The target was an Apple domain-containing protein from Aspergillus: MLFTTSLLHLAAIFCSLTLATASADCLSELTYNEFASFNGAPITFKYGLLNATACGQYCERVKGCQAWSYVEGGGECDLYSSPALSTTVIHQFAHGRCSDSPVEQN

The starting binder was a 115-residue nanobody: QVQLQESGGGLVQAGGSLRLSCAASGSIDSLAQVTWYRQAPGKQREWVATMYFGRIIVYASSVEGRFTLSRDNAKNTVYLQMNSLKPEDTAVYYCNLRQGGEEYWGQGTQVTVSS

A model of the two together, with the target as the first chain:
Amino acid sequence: MLFTTSLLHLAAIFCSLTLATASADCLSELTYNEFASFNGAPITFKYGLLNATACGQYCERVKGCQAWSYVEGGGECDLYSSPALSTTVIHQFAHGRCSDSPVEQN
Amino acid sequence: QVQLQESGGGLVQAGGSLRLSCAASGSIDSLAQVTWYRQAPGKQREWVATMYFGRIIVYASSVEGRFTLSRDNAKNTVYLQMNSLKPEDTAVYYCNLRQGGEEYWGQGTQVTVSS
């Protein structure tokens, strides 16, 4: 009965991580030093993310996320269900969008 | 816990002005994020303007140059000055506040712009 519970916990954690993995890539268009405007409120948000990459990864795990915005300071990550309308240069911001996977659209 | 109350909405003719107020029941952090949204009947909620960190203000392109977002820290109140109003600005306007990891919404104030 040695580390069987540890293996089950690792498998459960691994399964959770694999289930959270979206088929979309939300990091390929990461852009720093740009504010991206979106129509409507975010579908969800989170504070305390270490960097913009973490925000894009969060978007990959959230169903319906197609784009995201990251703000330095509080580590704010805002997720959106539609692409940005426009962008402008502002140092504290980063953003990206997801490339949709053909698998999810079929 | 913070409660938000919008006021200043009403009926106005096109080309007119209104100032919306969003009064908080408690202190608004100096770095709080303040957003105005609006929603017309049968439409999705539309972003209007956001103030980040009490100082960086961004506007939707449809309102830029006509609307001004500001705050009065002493009064725990946020304002949206709306000038050169158009019938397309007709909507319920909602104040949103994010601070301390929490999000607060007002109940909205109706703005109606007649031709």

The site spanned target strands carrying F35, F45, V71, F93 and the acidic E76 and D78, along with neighboring loops. The nanobody met it with all three CDRs and with framework residues Y37 and W47. Numbering runs sequentially along each chain, without an antibody scheme, and every substitution is in the binder.

Structures and outcomes alike were computed, not measured, with each effect drawn from a comparison of predicted interfaces. Each mutant was built on the parent sequence, meaning the best design up to that point, and judged against it.

The first mutant was Q33T/V34I/G100K. In CDR1, Q33 hydrogen-bonded to target E76, while V34 and CDR3's G100 had no steady contact. The predicted outcome was a tighter binder, which became the parent sequence. T33 kept the hydrogen bond, and I34 and K100 made no lasting contact. The gains appeared in the framework, where Y37 settled against target N39 and R45 and W47 formed backbone hydrogen bonds to it, although binder Y37 left target A41 and binder E103 loosened from target F45. A small shift in seating may explain the improvement.

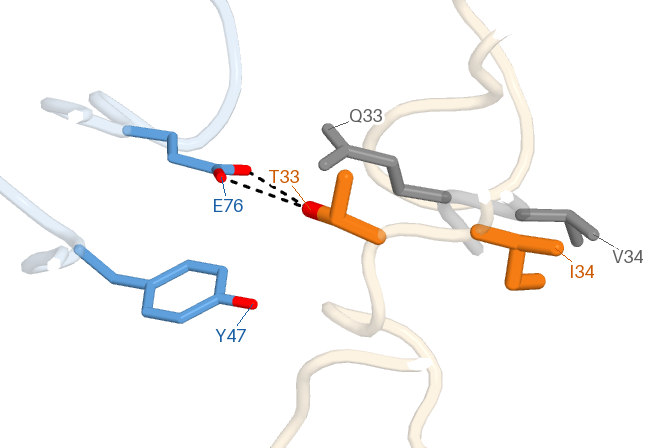
Q33T and V34I near target Y47 and E76, with old side chains in gray, new ones in orange and target residues in blue. The close-ups each come from a single predicted structure, whose polar contacts are dashed; the description keeps to bonds found in a majority of the models.

R98L/Q99F changed CDR3. R98 lay against target P42 and F45, made a backbone hydrogen bond to Y47 and formed salt bridges with E76 and D78, while Q99 only grazed F45 and Y47. Due to these substitutions, the modelled interaction was undermined. Leucine preserved the packing and the backbone bond, and F99 stayed peripheral. The lost salt bridges were the likeliest cost, since leucine has no charge to offer the acidic pair.

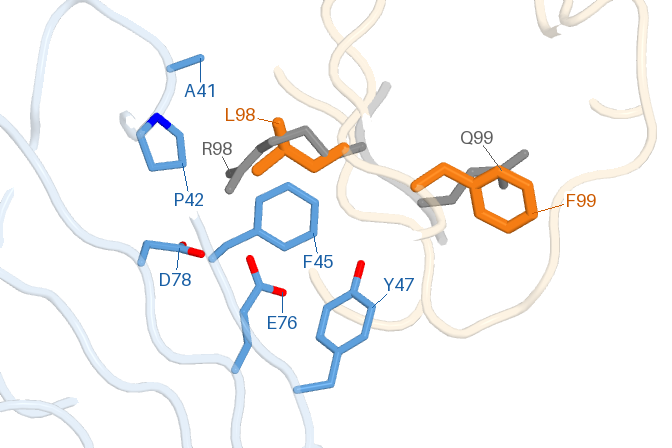
R98L and Q99F beside target P42, F45, Y47, E76 and D78.

A32L/R98S paired a change at A32, which brushed target Y47, with another at the salt-bridging arginine. With both introduced, the predicted verdict was severe impairment. The binder could no longer be placed reliably. Serine has neither arginine's charge nor its long nonpolar stem, which probably mattered, though the larger L32 may also have contributed.

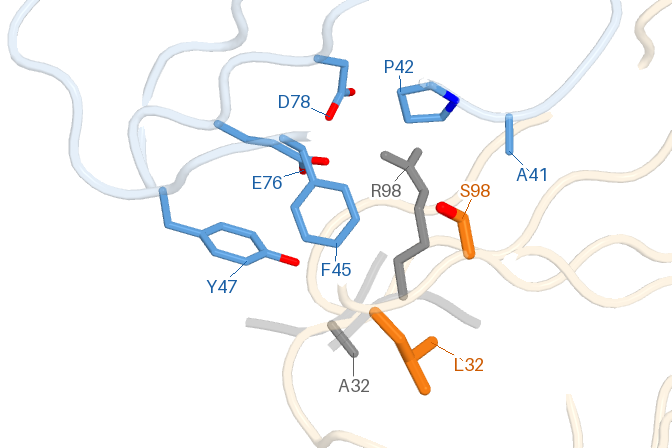
R98S and A32L with target P42, F45, Y47, E76 and D78.

Y52R/I56T/R98Y altered R98 and two CDR2 residues. Y52 rested on target F35, V71, E76 and F93, and I56 on V71 and F93. Under these substitutions, predicted affinity fell sharply, and no dependable binding mode emerged. The mutant put more polar residues over a largely hydrophobic patch while removing the charge at 98, and either could have been costly.

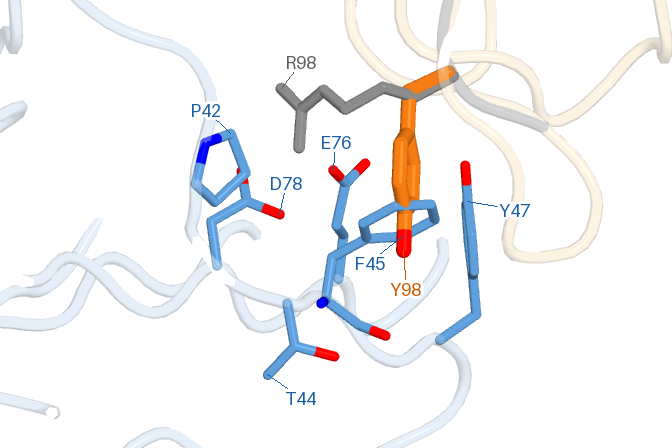
R98Y laid onto the parent's pose, near target F45, Y47, E76 and D78.

L31I/T33H stayed within CDR1, where L31 made a backbone hydrogen bond to target Y47 and T33 bonded to E76. Following the change, the modelled complex was much less stable. H33 still hydrogen-bonded to E76, but I31 lost the Y47 bond and merely skimmed G74. The framework's contacts with target N39 also disappeared, suggesting that the altered loop disturbed the seating of the whole nanobody.

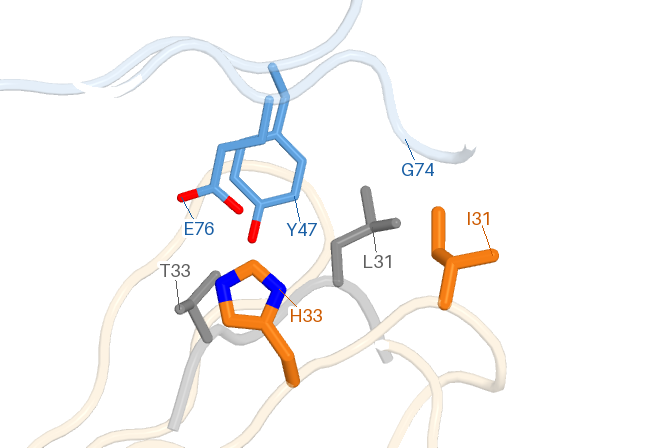
T33H and L31I next to target Y47, G74 and E76.

V58L/N96K replaced a CDR2 valine nestled against target F35, I90 and F93, and a CDR3 asparagine that lightly touched A41. Here the substitutions greatly lowered predicted binding, leaving the binder's position uncertain. Leucine may have crowded the aromatic rings, or lysine may have fitted poorly near A41.

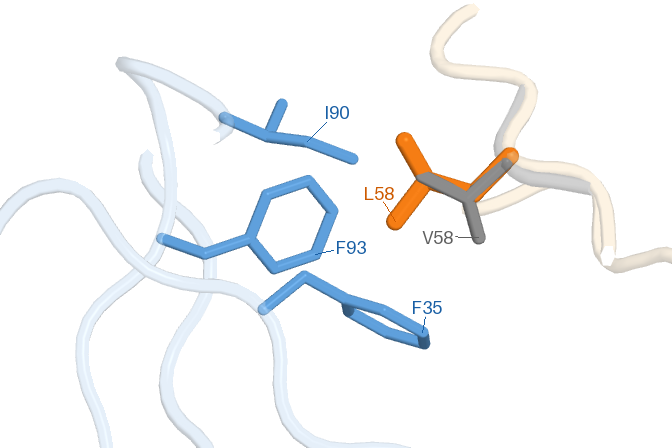
V58L laid onto the parent's pose, facing target F35, I90 and F93.

L31I/R98F revisited the two residues with backbone bonds to target Y47. The predicted outcome was a far looser binder, with no trustworthy placement. Phenylalanine cannot form salt bridges, but L31I had already appeared in another poor mutant, so the blame could not be assigned to position 98 alone.

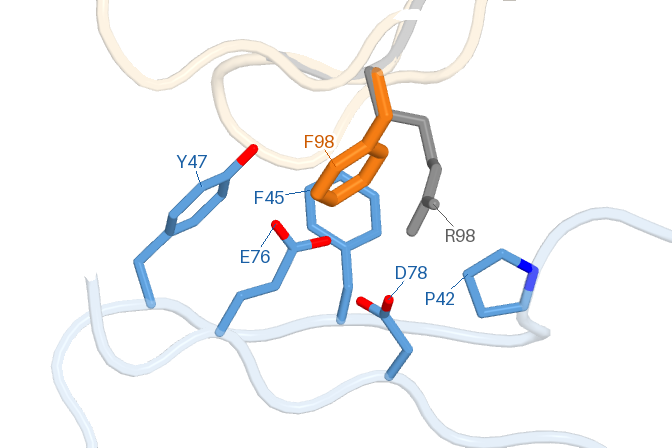
R98F laid onto the parent's pose, among target P42, F45, Y47, E76 and D78.

T33V/G101W exchanged the threonine bonded to target E76 and a CDR3 glycine at the edge of F45. Due to this pair, the modelled interaction was reinforced, and the mutant became the parent sequence. V33 leaned against E76, and W101 reached target K46 and Y47. The added nonpolar surface may have helped, even as CDR2 gave up some packing. Valine has nearly threonine's shape without its hydroxyl, so the hydrogen bond at 33 was apparently dispensable.

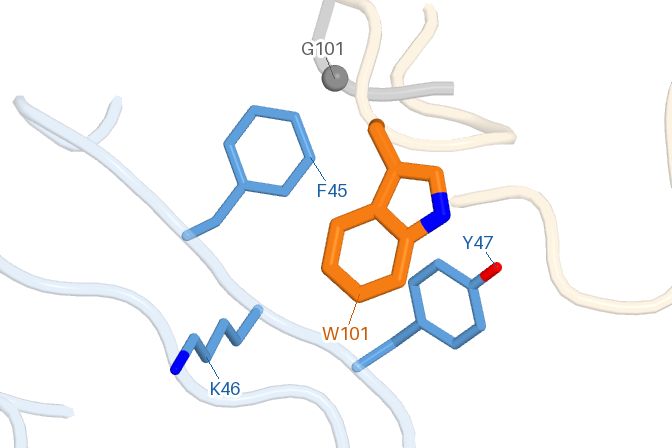
G101W beside target F45, K46 and Y47.

Y52H/K100S changed the tyrosine now lying against target V71, E76 and F93, and a lysine in passing contact with Y47. With these introduced, the computed verdict was major impairment, and the complex had no reliable arrangement. Histidine's smaller, more polar ring probably covered the patch poorly, although the loss of K100 was not tested separately.

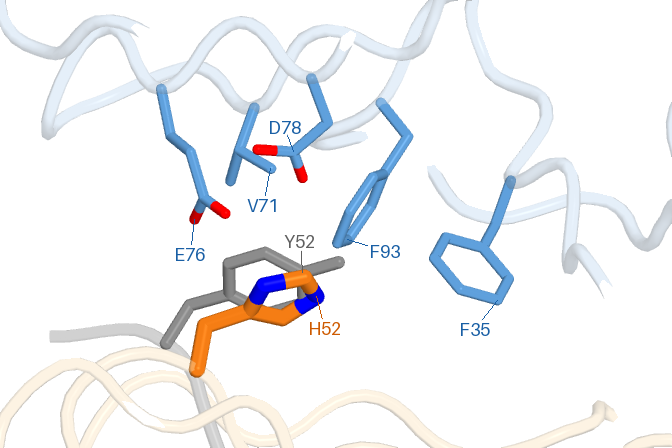
Y52H near target F35, V71, E76 and F93.

V33I/F53W/R98K made three conservative-looking swaps. V33 touched target E76, F53 spread across V71, G73, G74 and E76, and R98 held its salt bridges. Under these substitutions, expected affinity dropped steeply, with no convincing placement. Keeping a positive charge at 98 was not enough in this combination. Lysine may not match arginine's broad, forked tip, or the bulkier residues at 33 and 53 may have lacked room.

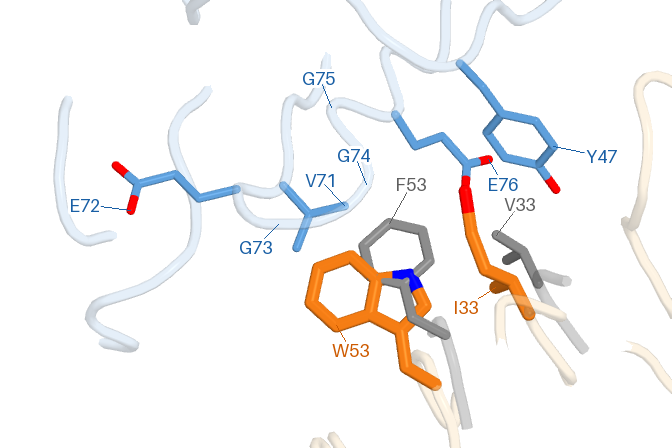
F53W and V33I by target V71, G73, G74 and E76.

I56F/E103H replaced I56, then resting on target Q92 and F93, and CDR3's E103, which grazed A41 and F45. Following these substitutions, the predicted complex was far less stable. F56 kept Q92 but lost F93, while H103 met target F45 and binder Y52 regained target F35. Losing F93 may have hurt, but these modest changes did not explain so large a drop.

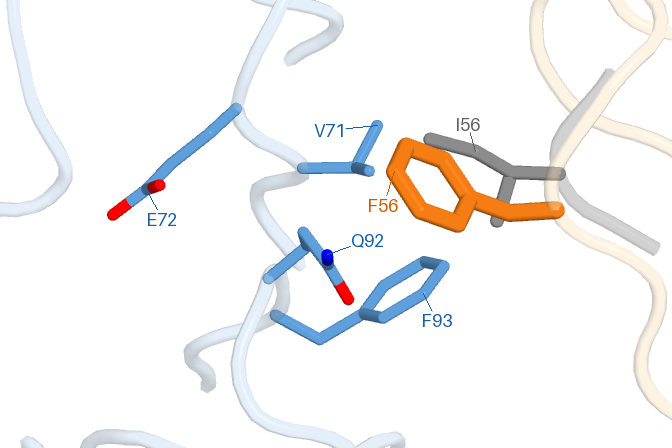
I56F with target V71, E72, Q92 and F93.

L31Y/W101G changed a leucine lying against target Y47 and removed the tryptophan touching K46 and Y47. Here the substitutions raised predicted binding, and the mutant became the parent sequence. Y31 contacted both Y47 and G74 of the target, while the restored glycine only skirted F45. The longer, flat side chain at 31 plausibly helped by spanning two target loops. The tryptophan was not needed in this setting.

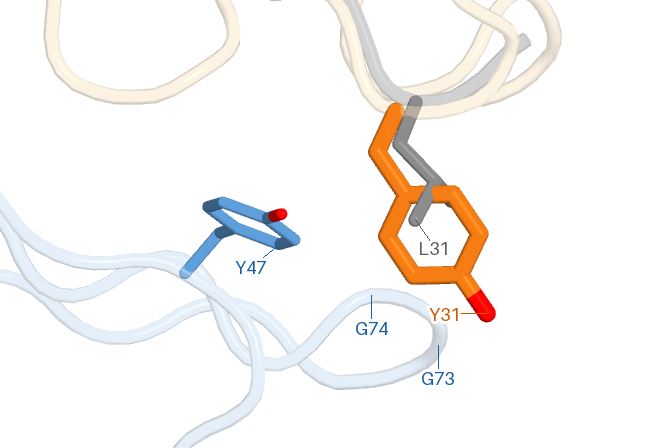
L31Y beside target Y47, G73 and G74.

Y52K/R55K/E102R altered Y52, which covered target V71 and F93, and two fringe residues, R55 near G73 and E102 near F45. The computed outcome was a much looser binder whose position was unresolved. Putting a flexible, charged lysine on a hydrophobic patch was the likeliest cause, since the other two positions had little contact to lose.

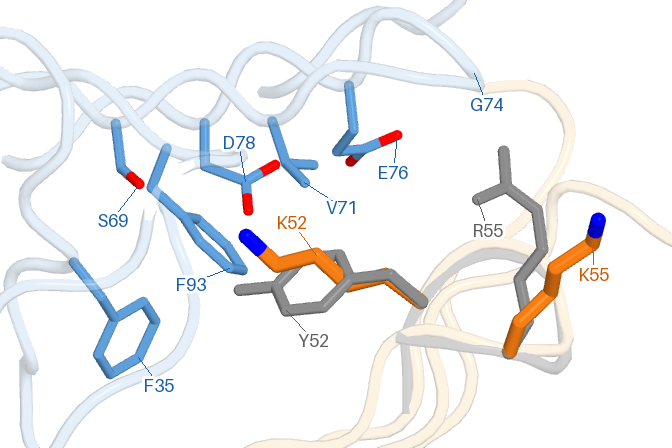
Y52K and R55K laid onto the parent's pose, near target V71, G74, E76 and F93.

Y31F/Y52F removed the hydroxyls from the tyrosine spanning target Y47 and G74 and the one over V71 and F93. Due to this small chemical change, the modelled interaction was badly undermined. F31 kept G74 but lost Y47, whereas F52 kept its partners and added F35. At least one hydroxyl seemed important, though neither had shown a steady hydrogen bond to the target, and the contacts did not account for the size of the loss.

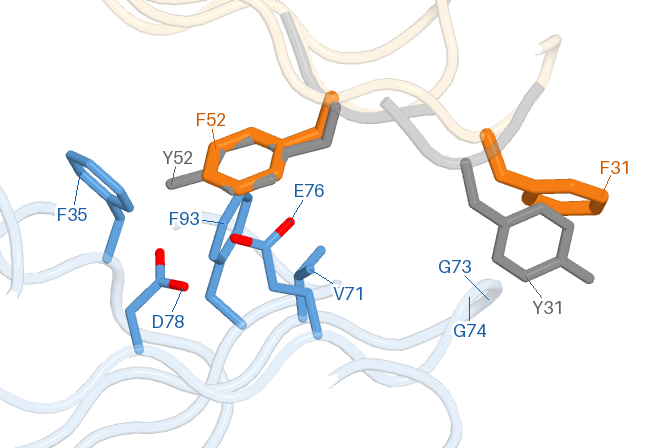
Y52F and Y31F with target F35, V71, G74, E76 and F93.

I56Y/E103R returned to I56, against target Q92 and F93, and E103, now against F45. With both introduced, the predicted verdict was essentially no change, and the parent sequence stayed. Y56 kept both partners and added V71, while R103 kept F45 and hydrogen-bonded to the target backbone at P42 and I43. The extra contacts brought no net gain, perhaps because ordering larger side chains has its own cost.

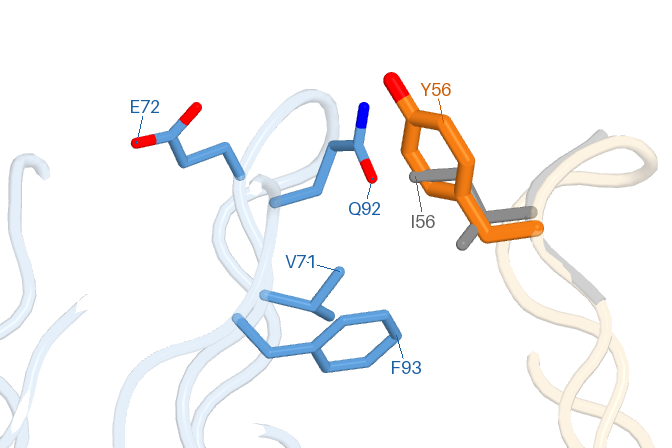
I56Y near target V71, Q92 and F93.

F53L/R55Y changed the ring lying across target V71, G73, G74 and E76, and the arginine just reaching G73. Under these substitutions, predicted affinity went down. L53 held only V71 and G73, Y55 brushed Q92, and binder V58 slipped off target F93. Glycines leave a loop's backbone exposed, and leucine probably covered that surface less well than a flat ring.

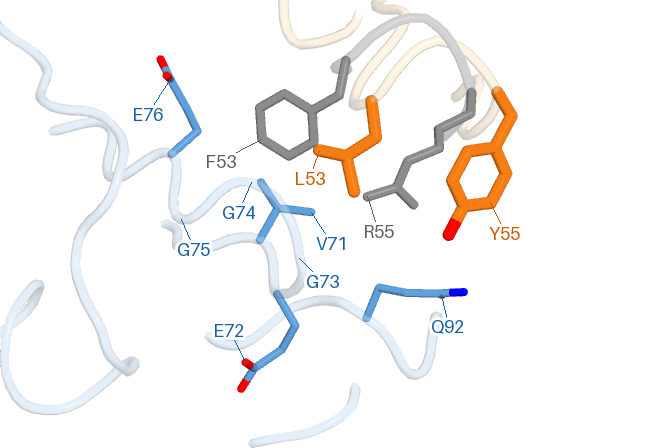
F53L and R55Y along target V71, G73, G74, E76 and Q92.

Y31S/Y52W/G101R replaced the tyrosine on target Y47 and G74, the tyrosine on V71 and F93, and the glycine near F45. Following these substitutions, the modelled complex was much less stable and had no well-defined arrangement. Serine was probably too short to span the loops and tryptophan may have been too wide, while the role of R101 was unclear.

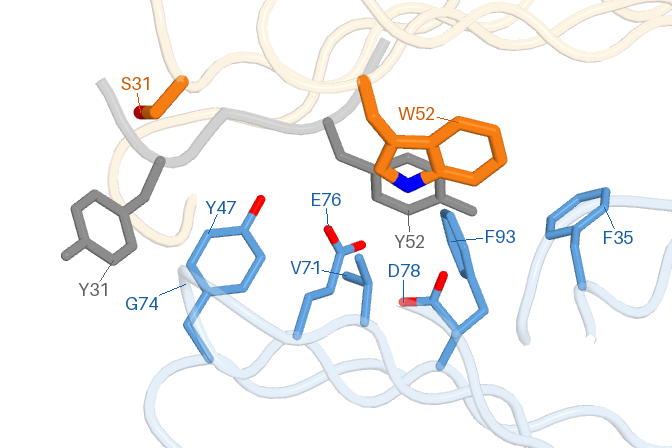
Y52W and Y31S among target F35, Y47, V71, G74 and F93.

Y31A/F53Y/R98I changed the two rings touching target G74 and the arginine paired with E76 and D78. Here the substitutions sharply lowered predicted binding, and the binder could not be positioned with confidence. Losing both the ring at 31 and the salt bridges could explain this, so the mutant said little about tyrosine at 53.

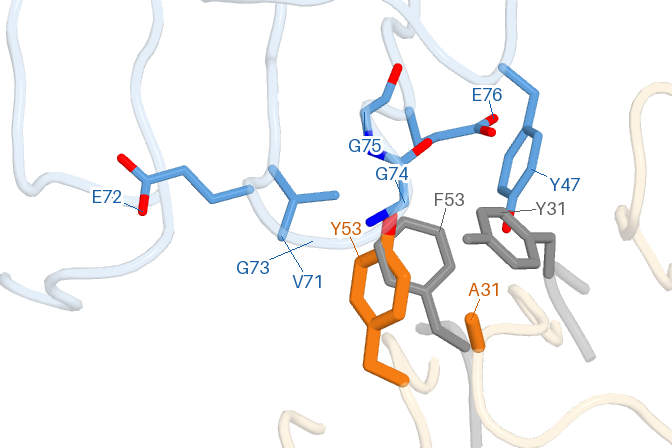
F53Y and Y31A near target Y47, V71, G73, G74 and E76.

The best design overall came from the L31Y/W101G step and differed from the start by L31Y/Q33V/V34I/G100K. It was predicted to bind far better than the starting nanobody, with a confidently modelled interface.

Its sequence was: QVQLQESGGGLVQAGGSLRLSCAASGSIDSYAVITWYRQAPGKQREWVATMYFGRIIVYASSVEGRFTLSRDNAKNTVYLQMNSLKPEDTAVYYCNLRQKGEEYWGQGTQVTVSS

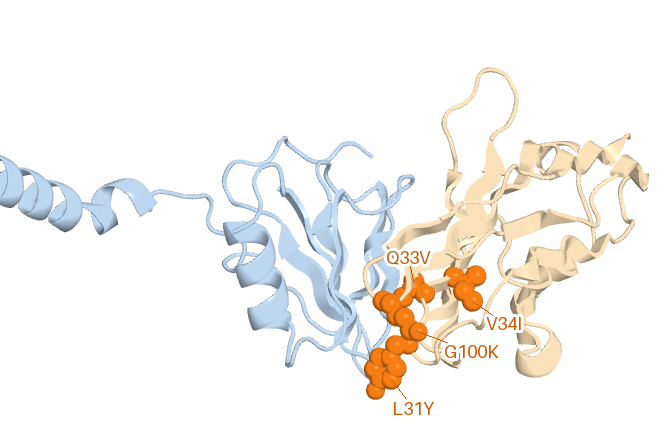
The whole final complex, with the target in pale blue, the binder in pale orange and side chains that differ from the start as orange spheres.

For this target, the predictions favored arginine at binder position 98, lying along target P42 and F45 and pairing with E76 and D78. They also favored tyrosine at 52 over target V71 and F93, and phenylalanine at 53 across the G73–G74 loop. Every mutant that replaced one of these fared worse, including those with close chemical relatives, although each carried other substitutions too.

In CDR1, the preferred combination was tyrosine at 31, spanning target Y47 and G74, and a compact valine at 33 against E76. Binder I56 and V58 supplied nonpolar cover around target F93, while framework Y37, R45 and W47 held the target stretch from F35 to A41, with backbone hydrogen bonds to N39. The predictions argued against losing the salt bridges, placing charge on the hydrophobic patch, or shrinking the rings at 31 and 53. They gave little reason to add bulk at 56, 101 or 103 simply to make more contacts.